Interviewer: The target is the citrate lyase acyl carrier protein from Desulfovibrio.

Its sequence: MSARISALAGTLESNDILITISSVDGGANSVSLSSIVINQFGPAIRAVIDQCLASSGLSGVEVTAQDKGALECTIKARMETAIARYKEKM

The starting nanobody: QVQLVESGGGLVQAGGSLRLSCAASGFTGPIYTSAWFRRAPGKEREFVAAITWSTGSTFYTDSVKGRFTISRDHAKNTVSLQMNSLRPEDTAVYYCATEERDYTSDYWGQGTRVTVSA

Structure prediction before any mutation:
């Protein structure tokens, strides 16, 4: 039985991204992305999120992201913070 | 000591309304972001709504848009979720979460149960 873990990082302000990581009962990871620039940069934003998640070694998590135009470095920083917070609770 | 205390849960008929509150105490710096999550029986915890304290900017998951309103009160250090036009699928334990700007920590309440009967 997996522990019920969630972690939050970021804001909904301009040039930021709000990241949530939550445990799920299945083994697969999933990502749900909304972004004000989804048409232009959706795949690039998703790729950054996927890379951070892959590097984390986490399994059985859902990542939700609400992007307000974050730079790649901001996306990485928020993902790293959320991952660290999630792992502290494991 | 940081504490988040949810209140306002209960039993309500479909079409009814409830207002959830999350009282925050013990924060030493400004509150950055607050959010509501919910977990239905047998389901994963899911995001519901969030608010950025400085600007009041909000975001809602699609299933609650137009029915739920998140708000914050700087004087009382509370965040609220007004839930209107409730449906049986809104039945869940609702959790408040808050992020403090100057720390690596986020904080979560213990949850308040909402049951919507047909």
């Amino acid at each position: 039985m997996s522990a019920r873990i969630s972690a939050l990082a970021g804001t909904l302000e301009s040039n930021d991204i709000l990241i949530t990581i939550s445990s799920v009962d299945g083994g697969a990871n999933s990502v749900s992305l909304s972004s004000i620039v989804i048409n232009q940069f959706g795949p690039a934003i998703r790729a950054v999120i996927d890379q951070c998640l892959a590097s984390s070694g986490l399994s059985g998590v859902e990542v939700t992201a609400q992007d307000k135009g974050a730079l790649e470095c901001t996306i990485k920083a928020r993902m790293e913070t959320a991952i660290a917070r999630y792992k502290e609770k494991m | 000591q940081v504490q988040l205390v949810e209140s306002g849960g209960g039993l309500v008929q479909a079409g009814g309304s409830l207002r959830l509150s999350c009282a925050a105490s013990g924060f030493t710096g400004p509150i950055y972001t607050s959010a509501w999550f919910r977990r239905a029986p047998g389901k994963e915890r899911e995001f519901v709504a969030a608010i950025t304290w400085s600007t009041g900017s909000t975001f809602y998951t699609d299933s609650v848009k137009g029915r739920f309103t998140i708000s914050r009160d700087h004087a009382k250090n509370t965040v609220s979720l007004q839930m209107n036009s409730l449906r049986p699928e809104d039945t869940a334990v609702y959790y408040c979460a808050t992020e403090e700007r100057d720390y690596t920590s986020d904080y979560w309440g213990q949850g308040t149960r909402v049951t919507v009967s047909a």

Designer: Every structure here is modelled, and each mutation's effect is inferred from a prediction model's rating of the interface, not from measurement.

Interviewer: Numbering sequentially along each chain, what comes of aspartate in place of Glu99 and glycine in place of Tyr103, both in the binder's CDR3?

Designer: Predicted binding is stronger, so this becomes the template, the design that further mutations build on. The shorter Asp99 keeps a hydrogen bond to the backbone of target Gly10 and a salt bridge to target Arg85, but stops packing against that arginine and target Ala9. Position 103 bonds to Arg85 through its backbone, which glycine can also do. Elsewhere, binder Phe59 gains contact with target Ser34. Neither mutation can take the credit alone.

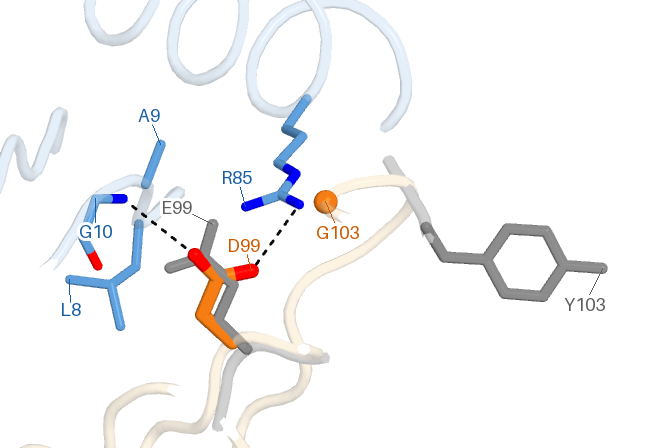
Aspartate in place of Glu99 and glycine in place of Tyr103, with old side chains gray, new ones orange, and target Leu8, Ala9, Gly10 and Arg85 blue. In every panel, a dashed line is a polar contact in that particular model; only those that persist from model to model count as bonds in the text.

Interviewer: What about serine in place of Thr33 in CDR1, with tyrosine in place of Phe59 in CDR2?

Designer: That pair is far inferior by the score, with no reliable placement on the target. In the template, Thr33 bonds to the backbone of target Gly10 and rests against target Leu18, while Phe59 lies against the target's Leu12, Ser34 and Gln66. Removing threonine's methyl or adding a hydroxyl to the ring could each disturb that packing.

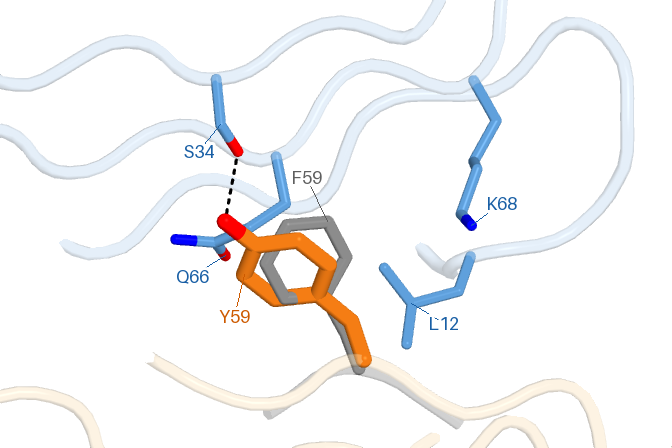
Tyrosine in place of Phe59, with target Leu12, Ser34, Gln66 and Lys68.

Interviewer: And tyrosine in place of Phe59 with glycine in place of Ser57, in the same loop?

Designer: Predicted binding is much weaker, and the pose is uncertain. Ser57 only grazes target Leu12, though glycine might loosen the loop. Suspicion falls on Tyr59, shared with the previous step, but neither step isolates it.

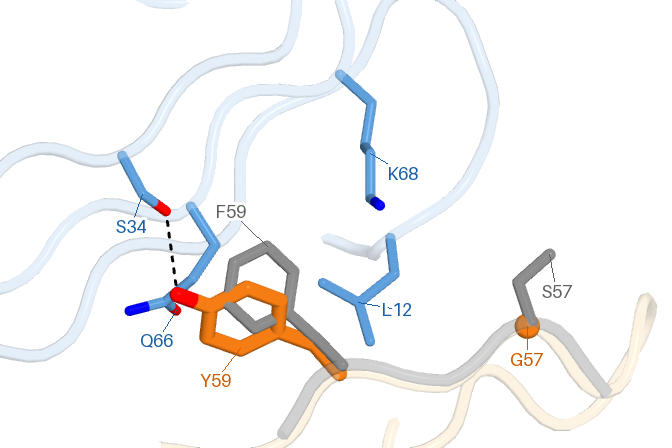
Tyrosine in place of Phe59 and glycine in place of Ser57, near target Leu12, Ser34, Gln66 and Lys68.

Interviewer: How does leucine in place of Thr55 in CDR2 fare alongside tryptophan in place of Gly103?

Designer: It is far inferior by the score and yields no dependable complex. Thr55 lightly touches target Glu13, a charged neighbour that may suit leucine poorly. Tryptophan adds bulk where only the backbone bonds to target Arg85. The starting design accommodates tyrosine there, however, so size alone is an incomplete explanation.

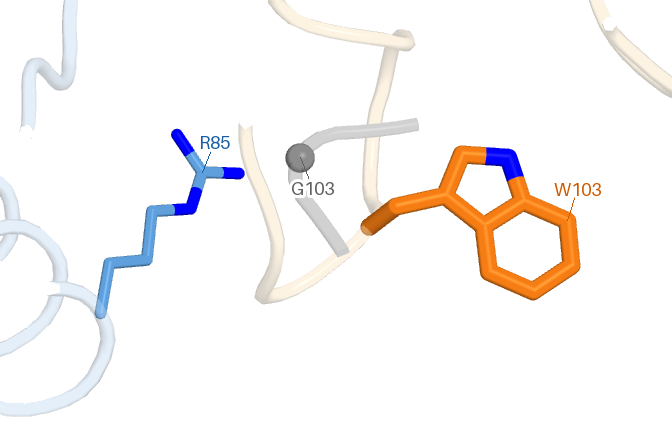
Tryptophan in place of Gly103, beside target Arg85.

Interviewer: Take histidine in place of Thr52 in CDR2 and arginine in place of Ala97 in CDR3.

Designer: Predicted binding is far weaker, without a trustworthy pose. Thr52 bonds to the backbone of target Leu12 and sits against target Glu13, a geometry histidine may not reproduce. Ala97 just reaches target Leu8, where a long, charged side chain may not fit. Either could be responsible.

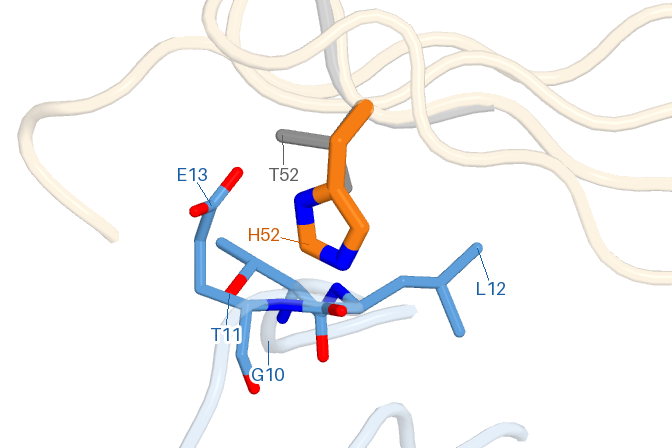
Histidine in place of Thr52, overlaid on the template's pose, with target Gly10, Thr11, Leu12 and Glu13.

Interviewer: What does alanine in place of Ser105 do in CDR3?

Designer: It is superior by the score and joins the template. Both residues only brush target Arg85, and binder Gly103 loses its backbone bond to that arginine, so the contacts don't explain the gain. Perhaps the serine hydroxyl lacks a good partner.

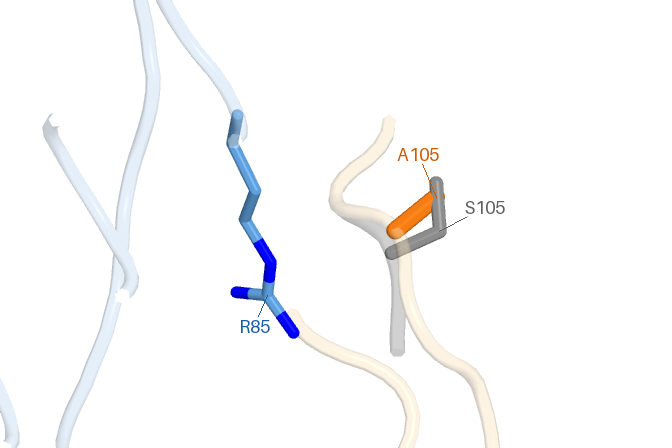
Alanine in place of Ser105, beside target Arg85.

Interviewer: In CDR1, what about tryptophan in place of Tyr32?

Designer: Predicted binding is about the same, so tyrosine stays. Either ring leans against target Thr11, and the larger one finds no additional partner.

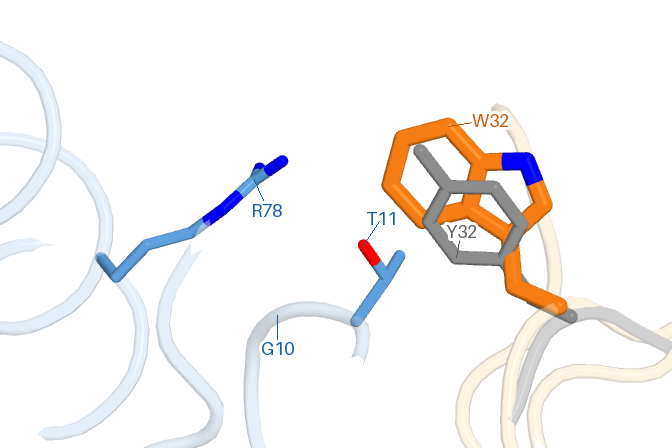
Tryptophan in place of Tyr32, with target Gly10, Thr11 and Arg78.

Interviewer: And glutamate in place of Tyr32?

Designer: That gives stronger predicted binding and is carried forward. Glutamate keeps the contact with target Thr11, and binder Gly103 regains its backbone bond to target Arg85. An aromatic ring appears unnecessary here. The negative charge might suit nearby target Arg78, but no salt bridge is modelled.

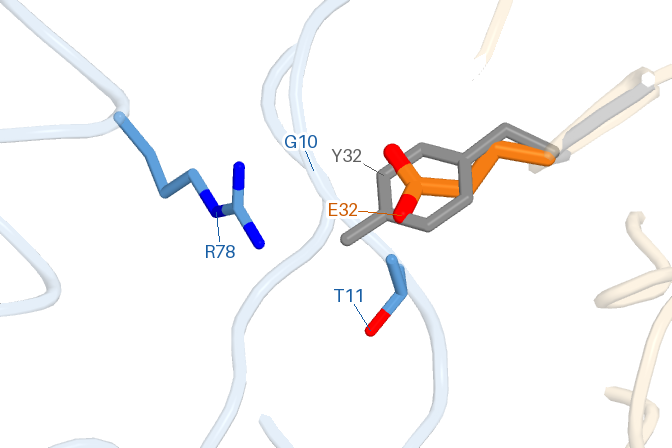
Glutamate in place of Tyr32, with target Gly10, Thr11 and Arg78.

Interviewer: The next step has isoleucine in place of Thr58 in CDR2 and glutamate in place of Asp99.

Designer: The pair is superior by the score, and both enter the template. Asp99 by now has only its salt bridge to target Arg85. Glutamate, one carbon longer, keeps that while reaching the target's Ala9 and the backbone of Gly10. Position 58 skims target Leu12 and Lys68 before and after. The contacts point toward glutamate, but isoleucine may contribute, and the opposite exchange at 99 also belongs to an improved pair.

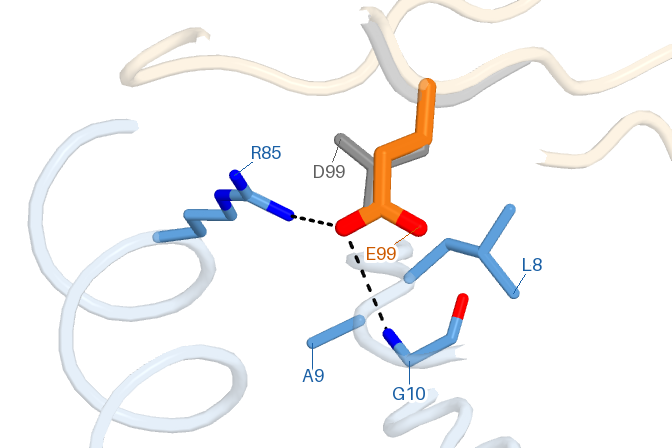
Glutamate in place of Asp99, with target Leu8, Ala9, Gly10 and Arg85.

Interviewer: What follows from threonine in place of Phe59, plus aspartate in place of Thr104 in CDR3?

Designer: They are roughly level with the template by the score, and neither is kept. Thr59 still touches target Leu12, trading the ring's contacts with target Ser34 and Gln66 for a hydrogen bond to target Lys68, which may compensate. Position 104 retains its backbone bond to target Arg85.

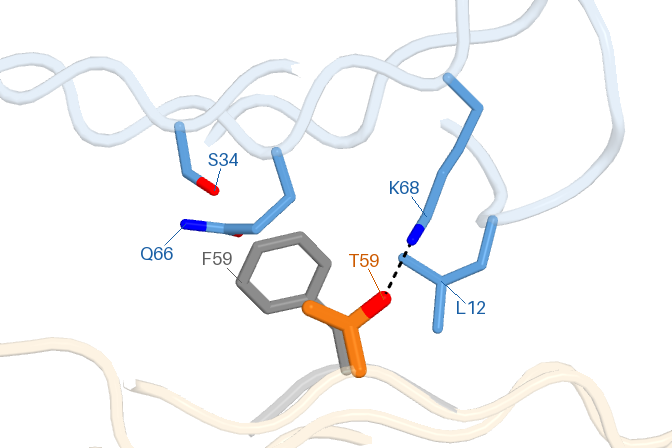
Threonine in place of Phe59, with target Leu12, Ser34, Gln66 and Lys68.

Interviewer: How about tyrosine in place of Thr52 with asparagine in place of Phe59?

Designer: Predicted binding is much weaker, and the binder cannot be placed with confidence. Both original residues engage target Leu12, one by a hydrogen bond and one by packing. Since the previous step tolerates losing the ring at 59, bulky Tyr52 is a plausible cause, though asparagine may also cost something.

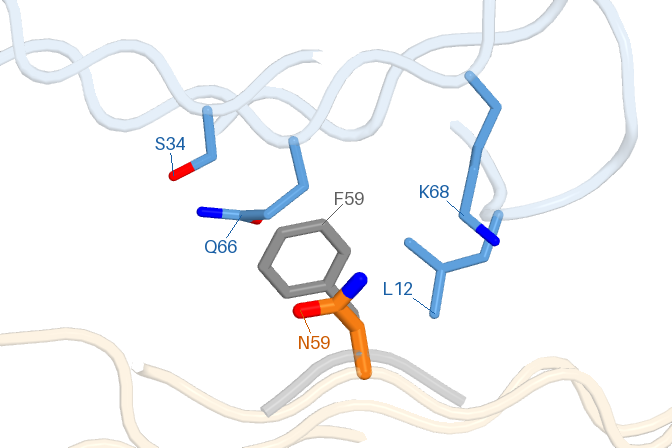
Asparagine in place of Phe59, overlaid on the template's pose, with target Leu12, Ser34, Gln66 and Lys68.

Interviewer: In CDR3, consider asparagine in place of Gly103 and serine in place of Asp106.

Designer: By the score this is far inferior, with no convincing pose. Asp106 lies against the target's Ala7 and Leu8, bonds to the backbone of Leu8 and forms a salt bridge with target Lys89. Serine is shorter and cannot supply the charge. Asparagine could also restrict the backbone shape with which Gly103 meets target Arg85.

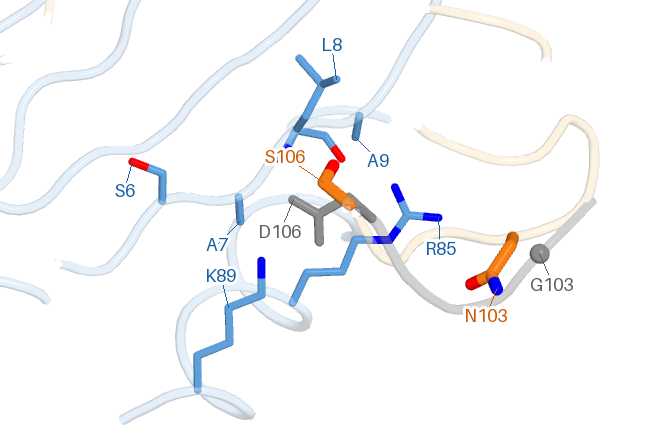
Serine in place of Asp106 and asparagine in place of Gly103, overlaid on the template's pose, with target Ser6 to Ala9, Arg85 and Lys89.

Interviewer: What about tryptophan in place of Ser57 and tyrosine in place of Gly103?

Designer: Predicted binding is far weaker, although a pose is still modelled. Trp57 exchanges serine's contact with target Leu12 for the target's Glu13, Ser14 and Lys68. Tyr103 keeps the backbone bond to target Arg85 and adds packing and a hydrogen bond with target Arg78. These contacts don't account for the loss, and they show that touching more of the target need not help.

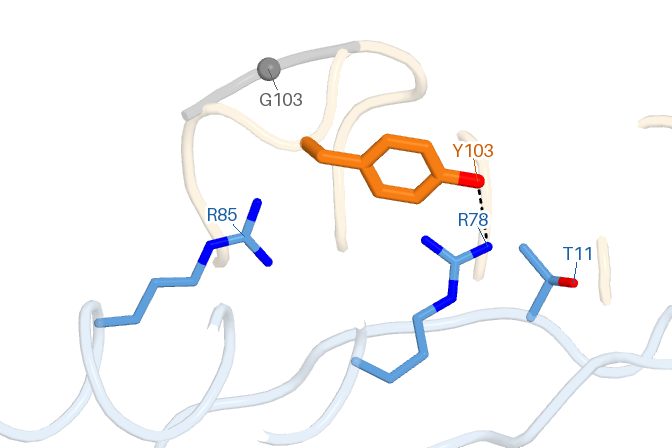
Tyrosine in place of Gly103, with target Thr11, Arg78 and Arg85.

Interviewer: And aspartate in place of Glu99 together with methionine in place of Asp106?

Designer: That variant is far inferior by the score, its placement unresolved. Asp99 appears in earlier templates, so the likelier cause is methionine, which cannot replace Asp106's salt bridge to target Lys89 and is a poor partner for the backbone of target Leu8. Shortening Glu99 may also sacrifice contact with target Ala9.

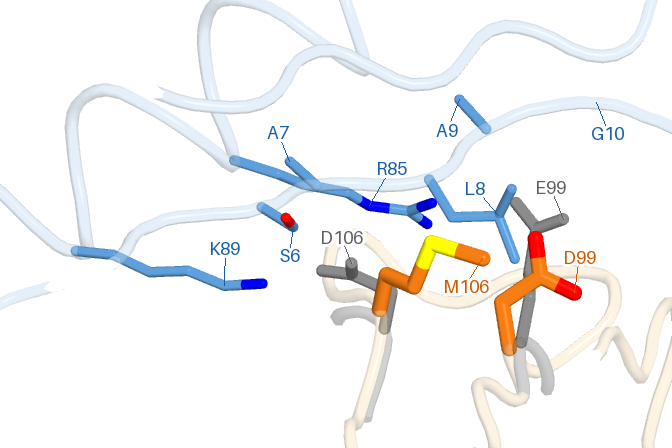
Methionine in place of Asp106 and aspartate in place of Glu99, overlaid on the template's pose, with target Ser6 to Gly10, Arg85 and Lys89.

Interviewer: What does leucine in place of Thr52 do by itself?

Designer: It makes predicted binding much weaker and leaves no reliable pose. Leucine is larger and has no hydroxyl to offer the backbone of target Leu12. A need for a small hydrogen-bonding residue would also fit the histidine and tyrosine variants.

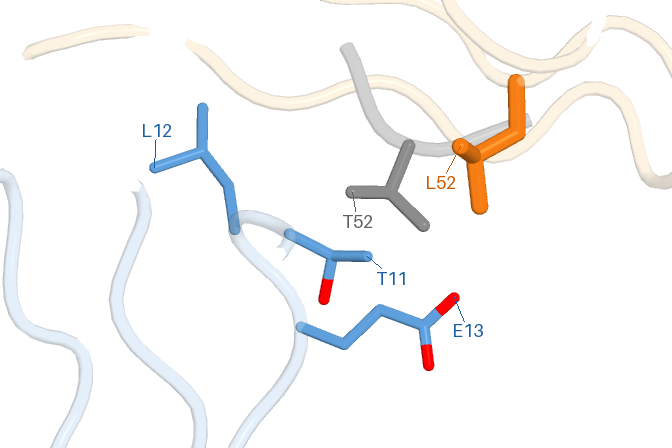
Leucine in place of Thr52, with target Thr11, Leu12 and Glu13.

Interviewer: And tyrosine in place of Ala97?

Designer: It is far inferior by the score, again without a credible complex. Alanine's slight contact with target Leu8 may reflect a tight space. Crowding would explain this result and fit the earlier arginine variant.

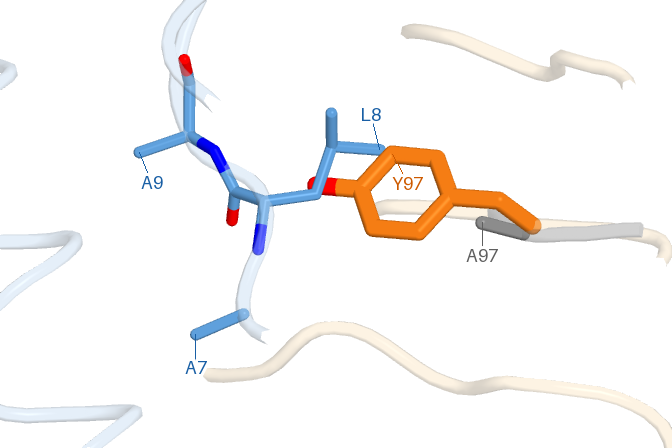
Tyrosine in place of Ala97, overlaid on the template's pose, with target Ala7, Leu8 and Ala9.

Interviewer: What happens with phenylalanine in place of Thr104?

Designer: Predicted binding is essentially unchanged, and threonine stays. The bond to target Arg85 comes from the binder's backbone, which probably explains why side chains as different as phenylalanine and aspartate are tolerated.

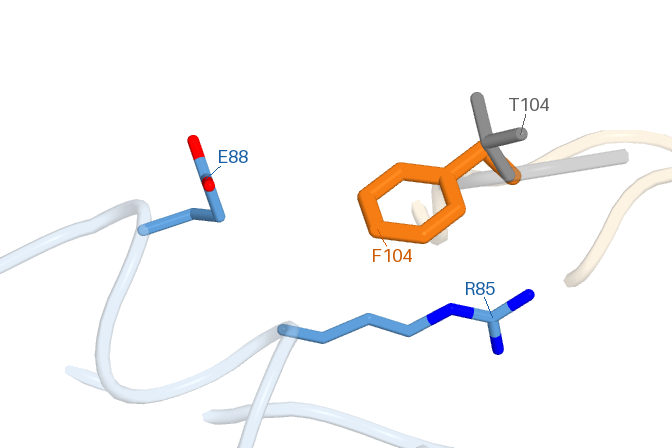
Phenylalanine in place of Thr104, with target Arg85 and Glu88.

Interviewer: Which design ranks highest overall?

Designer: The one with glutamate in place of Tyr32, isoleucine in place of Thr58, glycine in place of Tyr103 and alanine in place of Ser105, with Glu99 as at the start. Its predicted binding is far stronger than the starting design's, and its interface is modelled with confidence.

Its sequence: QVQLVESGGGLVQAGGSLRLSCAASGFTGPIETSAWFRRAPGKEREFVAAITWSTGSIFYTDSVKGRFTISRDHAKNTVSLQMNSLRPEDTAVYYCATEERDGTADYWGQGTRVTVSA

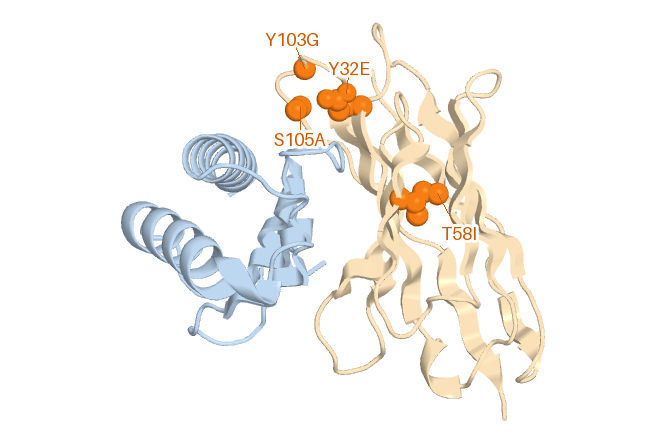
The whole final complex, with the target pale blue, the binder pale orange and side chains that differ from the start as orange spheres.

Interviewer: So what does this target want from a binder?

Designer: The predictions favor hydrogen bonds to the target's backbone: binder Trp108 to Ser6, Asp106 to Leu8, Thr33 and Glu99 to Gly10, and Thr52 to Leu12. They also favor acids at binder positions 99 and 106, facing Arg85 and Lys89 on the target's helix. The binder's Phe37, Phe47 and Phe59 cover the target's strands, though the first two are never varied.

Elsewhere on the binder, they prefer glutamate to a ring at 32 and alanine to serine at 105. Gly103 and Ile58 have support only from paired mutations, and 104 is permissive. They argue against bulk at 52 or 97 and, less certainly because those mutations come in pairs, against tyrosine at 59, replacing Gly103 or removing the charge at 106.